The target is a DUF4157 domain-containing protein from cyanobacteria of the order Synechococcales, and the sequence used here may be just one domain of it.

Target sequence: MLMGGWNREQAVVFLCAASIRAQEMDQEEILRHELIHVIQDLHQGALLPEPLFTILARETIPSGEVMMVIASGDDANRELECRLLTRMLSTPVVAQWLTESAAKNRQGVVIPVALAPKNP

Its binding site combines a stretch of β-strand with neighbouring helices and loops. The starting design is a 68-residue minibinder.

Starting sequence: NLEIFEFKKSDGGYVFVIIVDSPKSSRKAKRMGKVAKKFAKEHEGKDITEEEFEELKEKIQEILDSDD

The two are predicted to dock like this:
Amino acid sequence: MLMGGWNREQAVVFLCAASIRAQEMDQEEILRHELIHVIQDLHQGALLPEPLFTILARETIPSGEVMMVIASGDDANRELECRLLTRMLSTPVVAQWLTESAAKNRQGVVIPVALAPKNP
Amino acid sequence: NLEIFEFKKSDGGYVFVIIVDSPKSSRKAKRMGKVAKKFAKEHEGKDITEEEFEELKEKIQEILDSDD
């Protein structure tokens, strides 16, 4: 069973808490990963400029993981950028970034603090 | 076990985060997403009241609790 995902068509991020616990993964890390994909879609382009992205990705993401992402055949740079930012940023920072990216007008959306601390 | 959070985009659209223990099936997960999408479309360019948000949560909970 999948742990979660970002569905562009439905505009929904799903998280499956039982699957995340069974895989012994961090729910906040999974959440950040999906929220960064939302941010990427909102910006319609790379969030990090070159050569900064390449340098940071090589220093931060294990080489085996980089190879796995490239082998998947999808947009590898998009996925590597997402994994890099997931490692570098906190959940509150990502949530704030999404809110600022989503609203140039007055925002009506806030990620509650309870989302972050309820599921350590 | 059900948590739902909303983000209002600058174009008036919404993004929802749905956290469940288990969707119980891929069909139920798809149904929950369709309900959220319909709700987002109905509220495009509008604020969602607390009562309306609770209605969304109830509908999604009903899908989780259904026999299929």

The binder's second strand pairs with the target's backbone from Ala11 to Ala18. Its first strand and the following loop reach target Leu98, Ala102 and Ala103, while its first helix lies beside target Glu9, Gln10 and Phe14. All edits are made in the binder. Structures and changes in binding alike come from computation, with no laboratory measurement.

## Design 1: Lys37Asp

Lys37, in the binder's helix, hydrogen-bonds to the backbone of target Glu9 and rests against Gln10. The binder with Lys37Asp is predicted to underperform the starting design. Aspartate still touches Gln10 but loses the hydrogen bond, plausibly because it is short and cannot donate one. The edit is dropped.

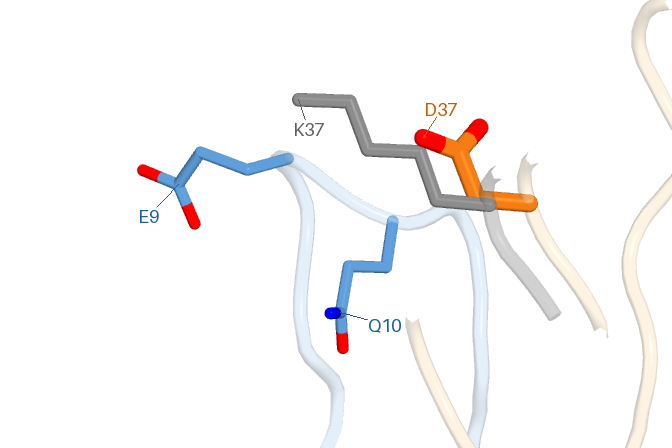
Lys37Asp beside target Glu9 and Gln10, with the old side chain gray, the new one orange and target residues blue. Only one of the repeated predictions is pictured each time, with dashes for its possible hydrogen bonds; only those that persist from model to model count as bonds in the text.

## Design 2: Asp21Thr and Gly33Ala

Loop residue Asp21 forms a salt bridge with target Arg21 and a backbone hydrogen bond with Ala18; helical Gly33 grazes target Gln10 and Val12. If the binder takes on both edits, its predicted engagement is severely impaired. No reliable complex emerges. Losing the charge or crowding the helix face could each be responsible.

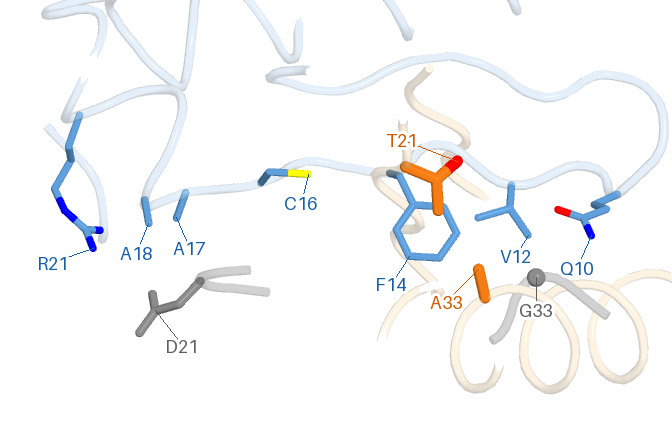
Asp21Thr and Gly33Ala laid onto the earlier pose, with target Gln10, Val12, Ala18 and Arg21.

## Design 3: Ala29Leu and Gly33Ala

Ala29 lightly touches target Phe14, one helical turn from Gly33. The sequence containing Ala29Leu and Gly33Ala is computed to bind far more loosely than the start. Its placement is uncertain. Both edits add bulk facing the target's strand, where room may be scarce.

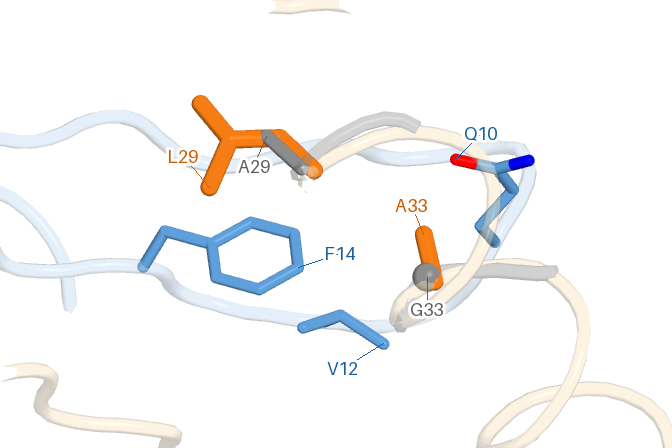
Ala29Leu and Gly33Ala near target Gln10, Val12 and Phe14.

## Design 4: Glu3Arg and Val20Met

Glu3, in the first strand, has no lasting target contact; Val20, in the second, makes backbone hydrogen bonds to target Leu15 and Ala17. The binder with both edits is predicted to underperform the start badly. It has no dependable pose. Methionine may support strand pairing less well than valine, though the charge reversal could also matter.

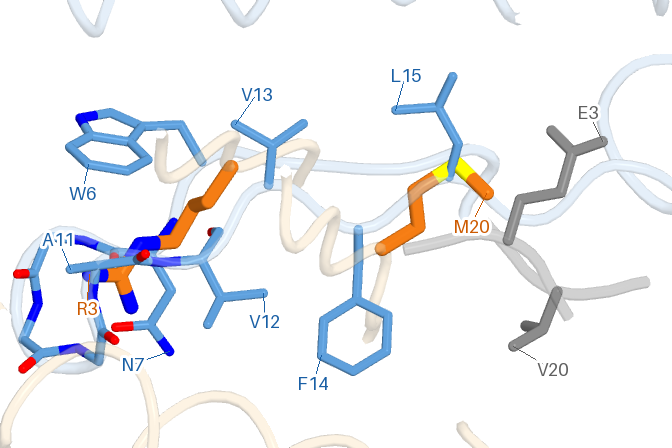
Glu3Arg and Val20Met laid onto the earlier pose, with target residues Trp6 through Leu15.

## Design 5: Ile19Thr

Second-strand Ile19 lies against target Leu15. With Ile19Thr, engagement is expected to be greatly impaired, and the binder cannot be placed with confidence. Threonine keeps the β-branch but is smaller and polar, suggesting that this position needs nonpolar surface. The starting design remains the best so far.

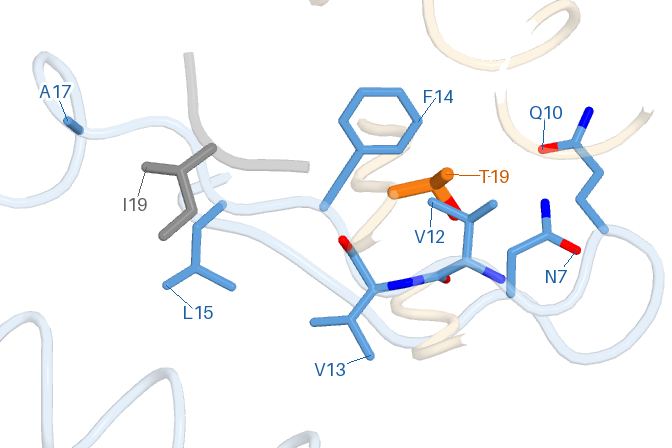
Ile19Thr laid onto the earlier pose, near target Val13, Leu15 and Ala17.

## Design 6: Ser26Asp

Ser26, early in the helix, makes no persistent contact with the target. The sequence containing Ser26Asp is predicted to bind more tightly than the start. Aspartate makes no such contact either, so the interface offers no explanation, although a negative charge can stabilize the beginning of a helix. The edit is carried forward.

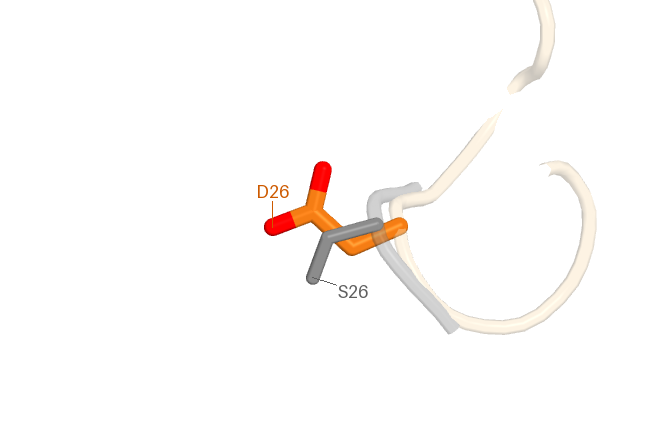
Ser26Asp, with no target residue close enough to be drawn.

## Design 7: Lys34Leu

Helical Lys34 just brushes target Gln10. The binder with Lys34Leu is predicted to roughly match the best design so far. Leucine's contact is equally faint, so the position probably contributes little. Lys37's bond to target Glu9, absent in design 6, reappears without evident benefit. The edit is not kept.

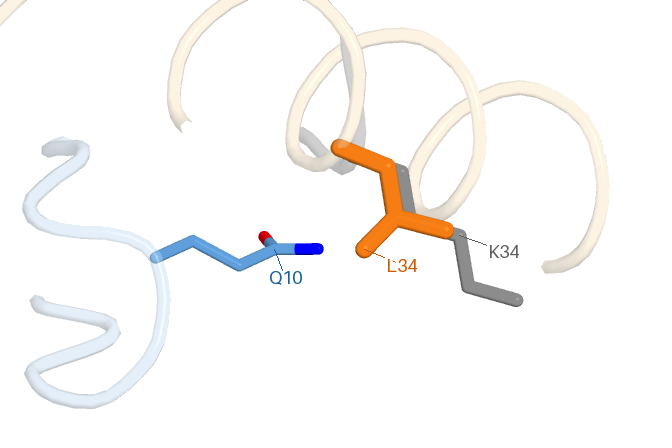
Lys34Leu beside target Gln10.

## Design 8: Ala29Ile and Lys37Leu

In the best design so far, Ala29 sits against target Phe14 and Lys37 against Gln10. If the binder takes on both edits, its modelled engagement is strongly impaired. Both contacts survive, but Asp21 loses its salt bridge to target Arg21. Bulk at position 29 may disturb the fit, though the edits' effects cannot be separated.

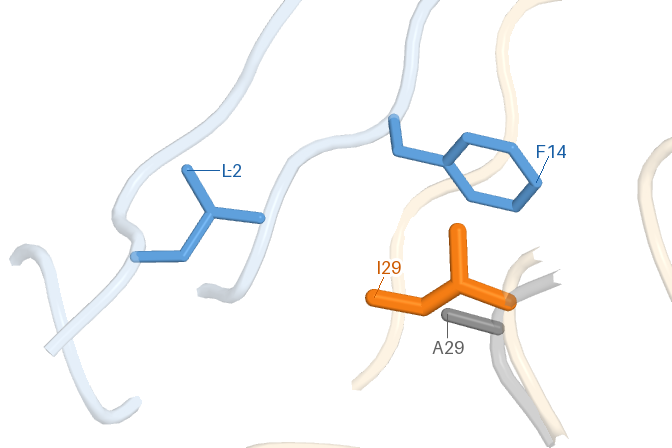
Ala29Ile with target Leu2 and Phe14.

## Design 9: Phe16Leu and Lys37Leu

Second-strand Phe16 makes backbone hydrogen bonds to target Ala11 and Val13, while Lys37 touches Gln10. The sequence containing both edits is computed to bind much more loosely than the best design so far. No credible arrangement results. Leucine can form the same backbone bonds, so the cost may lie in weaker support for the strand, the missing lysine, or both.

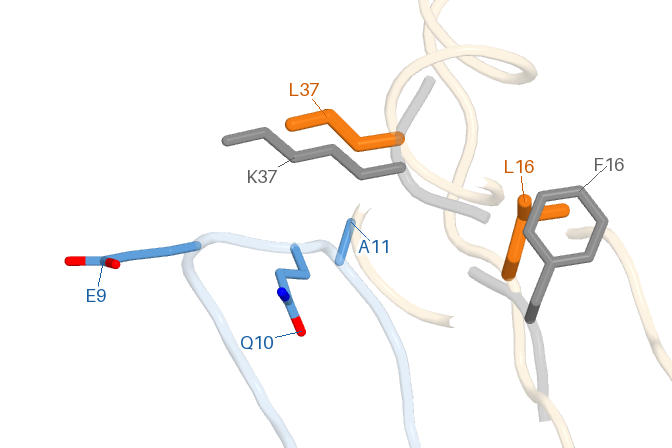
Phe16Leu and Lys37Leu near target Glu9, Gln10 and Ala11.

## Design 10: Ile19Thr with Asp26 present

Ile19, still against target Leu15, again becomes threonine. This binder is predicted to fall far short of the best design so far. The pose shifts, threonine only skims target Leu15 and Gln27, and binder Pro23 leaves target Cys16. A small polar side chain apparently cannot anchor the strand here.

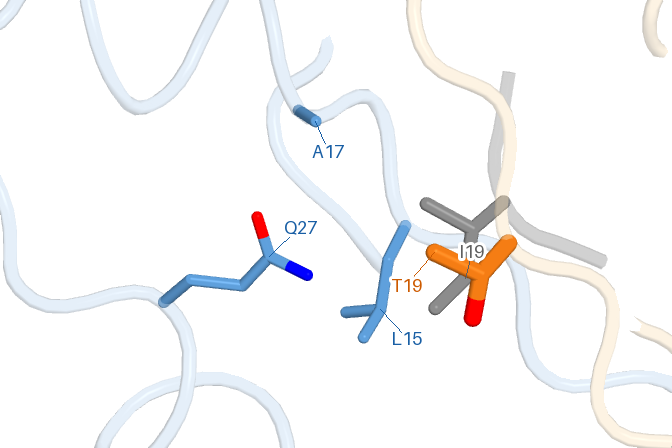
Ile19Thr with target Leu15, Ala17 and Gln27.

## Design 11: Val20Thr

Besides its backbone bonds, Val20 now touches target Phe14. If the binder takes on Val20Thr, its predicted engagement is impaired. The backbone bonds remain, but the Phe14 contact disappears. Since the two side chains are nearly the same shape, replacing a methyl with a hydroxyl is the likely cost.

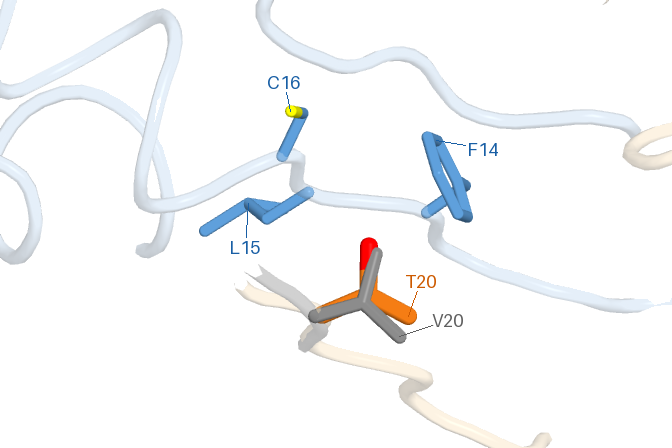
Val20Thr beside target Phe14, Leu15 and Cys16.

## Design 12: Ile18Met and Lys37Leu

Second-strand Ile18 nestles against target Val12 and Phe14 and pairs with the backbone of Val13 and Leu15; Lys37 touches Gln10. The sequence containing both edits is expected to bind far more loosely. Its position is unresolved. Flexible methionine may fit less well than isoleucine, but Lys37Leu clouds the attribution. Design 6 remains the best so far.

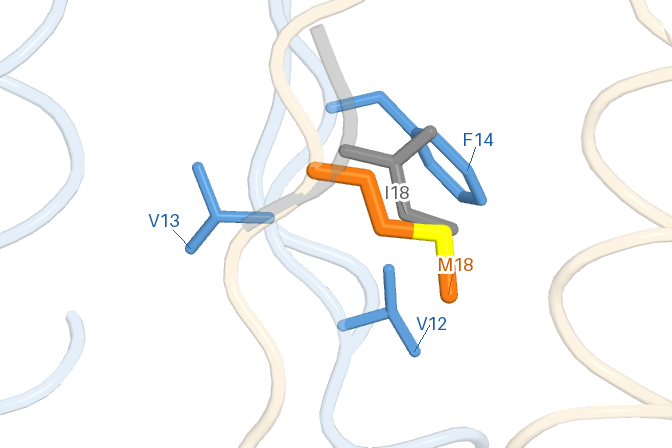
Ile18Met beside target Val12, Val13 and Phe14.

## Design 13: Phe5Ile and Val15Ile

First-strand Phe5 has no stable target contact, while second-strand Val15 meets target Trp6. The binder with both edits is predicted to outbind the best design so far. Ile5 stays off the interface, Ile15 keeps the Trp6 contact, and Lys37 regains its bond to target Glu9. Ile15 may fill the space better while retaining a strand-favoring β-branch, but neither edit is tested alone. Both are carried forward.

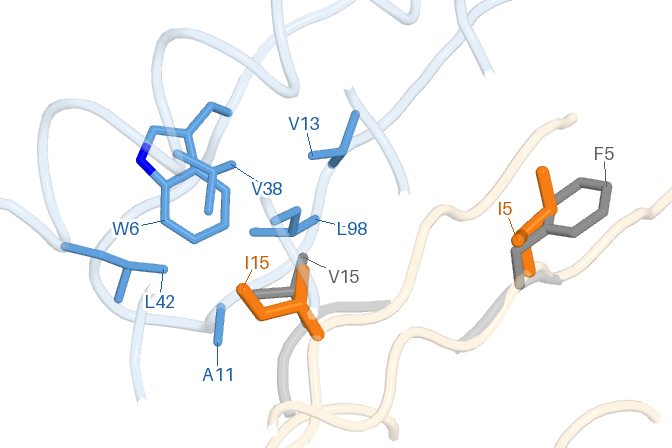
Phe5Ile and Val15Ile with target Trp6, Val13, Val38 and Leu42.

## Design 14: Lys9Leu and Ser10Lys

First-strand Lys9 touches target Ala102; loop residue Ser10 touches Ala103 and shares a backbone hydrogen bond with Thr99. If the binder takes on both edits, its predicted engagement is enhanced. Leu9 settles among target Leu42, Leu98 and Ala103, a nonpolar patch that should suit it better than lysine. Lys10 keeps the Thr99 bond, adds a backbone bond to target Ser101 and lies along Glu100. Either edit may contribute, and both are kept.

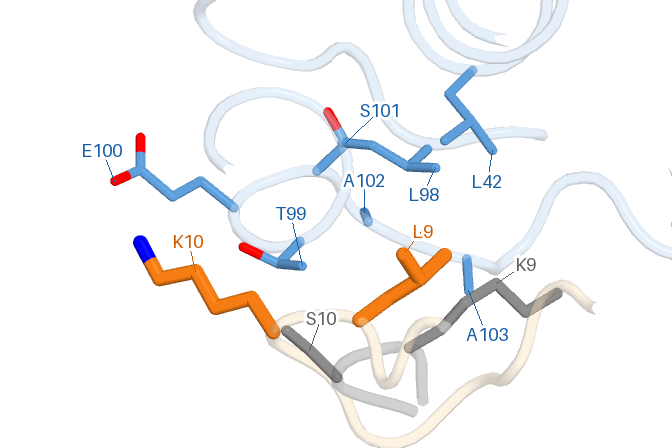
Lys9Leu and Ser10Lys with target Leu42 and the stretch from Leu98 to Ala103.

## Design 15: Lys10Thr and Ile15Leu

Lys10 engages target Thr99, Glu100 and Ser101, and Ile15 touches Trp6. The sequence containing both edits is computed to bind more loosely than design 14. Thr10 concentrates on target Thr99, giving up Glu100 and Ser101, while Leu15 touches target Trp6 and Ala11. The lost loop contacts or the missing β-branch at position 15 could account for this.

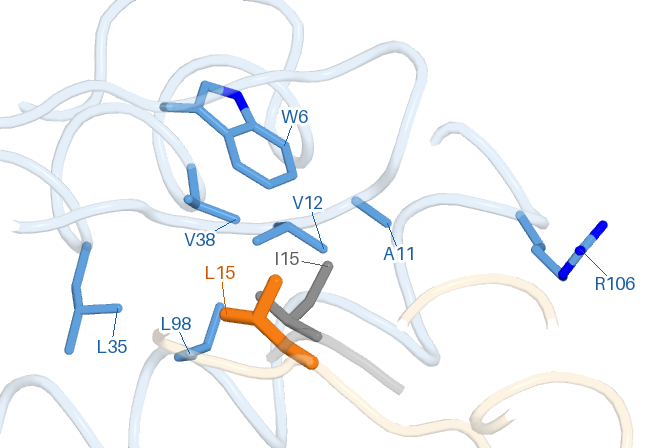
Ile15Leu with target Trp6, Ala11 and Val12.

## Design 16: Tyr14Asp and Lys37Asn

Second-strand Tyr14 grazes target Ala11, and Lys37 bonds to the Glu9 backbone. The binder with both edits is predicted to underperform the best design so far. Asp14 remains peripheral, and the shorter Asn37 bonds to the backbone of target Gln10 instead. Lysine's reach may matter, as may aspartate's poor fit to strands.

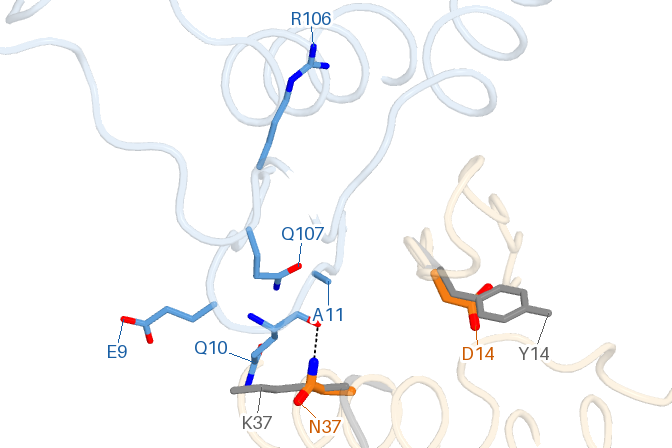
Tyr14Asp and Lys37Asn near target Glu9, Gln10 and Ala11.

## Design 17: Val20Ala and Ala40Gln

Val20 pairs with target Leu15 and Ala17, whereas helical Ala40 has no regular target contact. With both edits, engagement is expected to be severely impaired. No trustworthy complex forms. Alanine removes valine's branched nonpolar bulk, a suspect consistent with the other edits at position 20, though Gln40 may share responsibility.

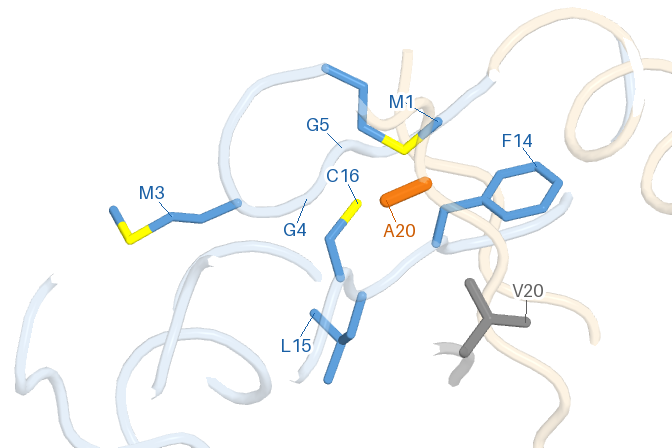
Val20Ala laid onto the earlier pose, near target Phe14, Leu15 and Cys16.

## Design 18: Leu9Phe

Leu9 sits among target Leu42, Leu98 and Ala103. The sequence containing Leu9Phe is predicted to bind more loosely than the best design so far. The ring keeps Leu98 but trades the others for Thr99 and Ala102, and Lys10 loses target Glu100. Phenylalanine seems too large or flat for leucine's niche.

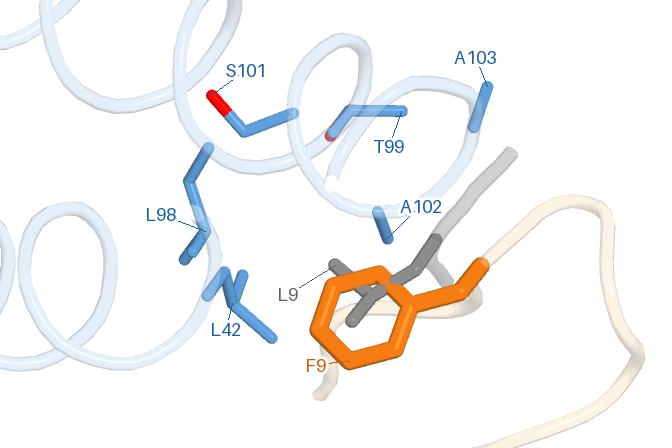
Leu9Phe with target Leu42, Leu98, Thr99, Ala102 and Ala103.

## Design 19: Ile19Leu

Ile19 rests on target Leu15. The binder with Ile19Leu is predicted to underperform the best design so far by a wide margin. Leucine touches target Ala17 and Gln27 as well as Leu15, so lost contact is not the explanation. Taken with threonine, this suggests a need for both β-branching and nonpolar bulk.

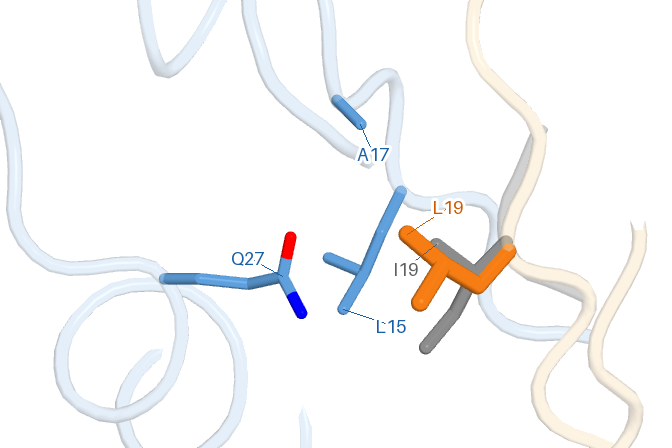
Ile19Leu with target Leu15, Ala17 and Gln27.

## What the target wants

Design 14 is the best overall, carrying Phe5Ile, Lys9Leu, Ser10Lys, Val15Ile and Ser26Asp. It is predicted to bind far better than the start, with a confidently modelled interface.

Final sequence: NLEIIEFKLKDGGYIFVIIVDSPKSDRKAKRMGKVAKKFAKEHEGKDITEEEFEELKEKIQEILDSDD

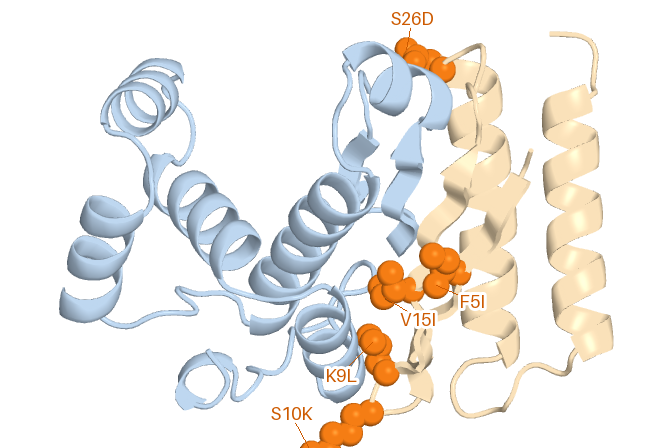
The final complex, with the target pale blue, the binder pale orange and side chains that differ from the start as orange spheres.

The predictions favor a binder strand paired with the target's backbone and lined with nonpolar, β-branched side chains: Ile15 against target Trp6, Val17 against Val13 and Leu31, Ile18 against Val12 and Phe14, Ile19 against Leu15, and valine at position 20. Binder Asp21 ends this run with a salt bridge to target Arg21.

A second anchor sets binder Phe7 and Leu9 around target Leu98, with Lys10 and Asp11 following the target from Thr99 to Ala103. In the binder's helix, the predictions favor Met32 on target Phe14, a long hydrogen-bond donor at position 37 and aspartate at 26.

They disfavor threonine at positions 19 and 20, leucine at 19, phenylalanine at 9 and aspartate at 37. Added bulk at 29 and 33 also looks best avoided, although that evidence comes only from paired edits.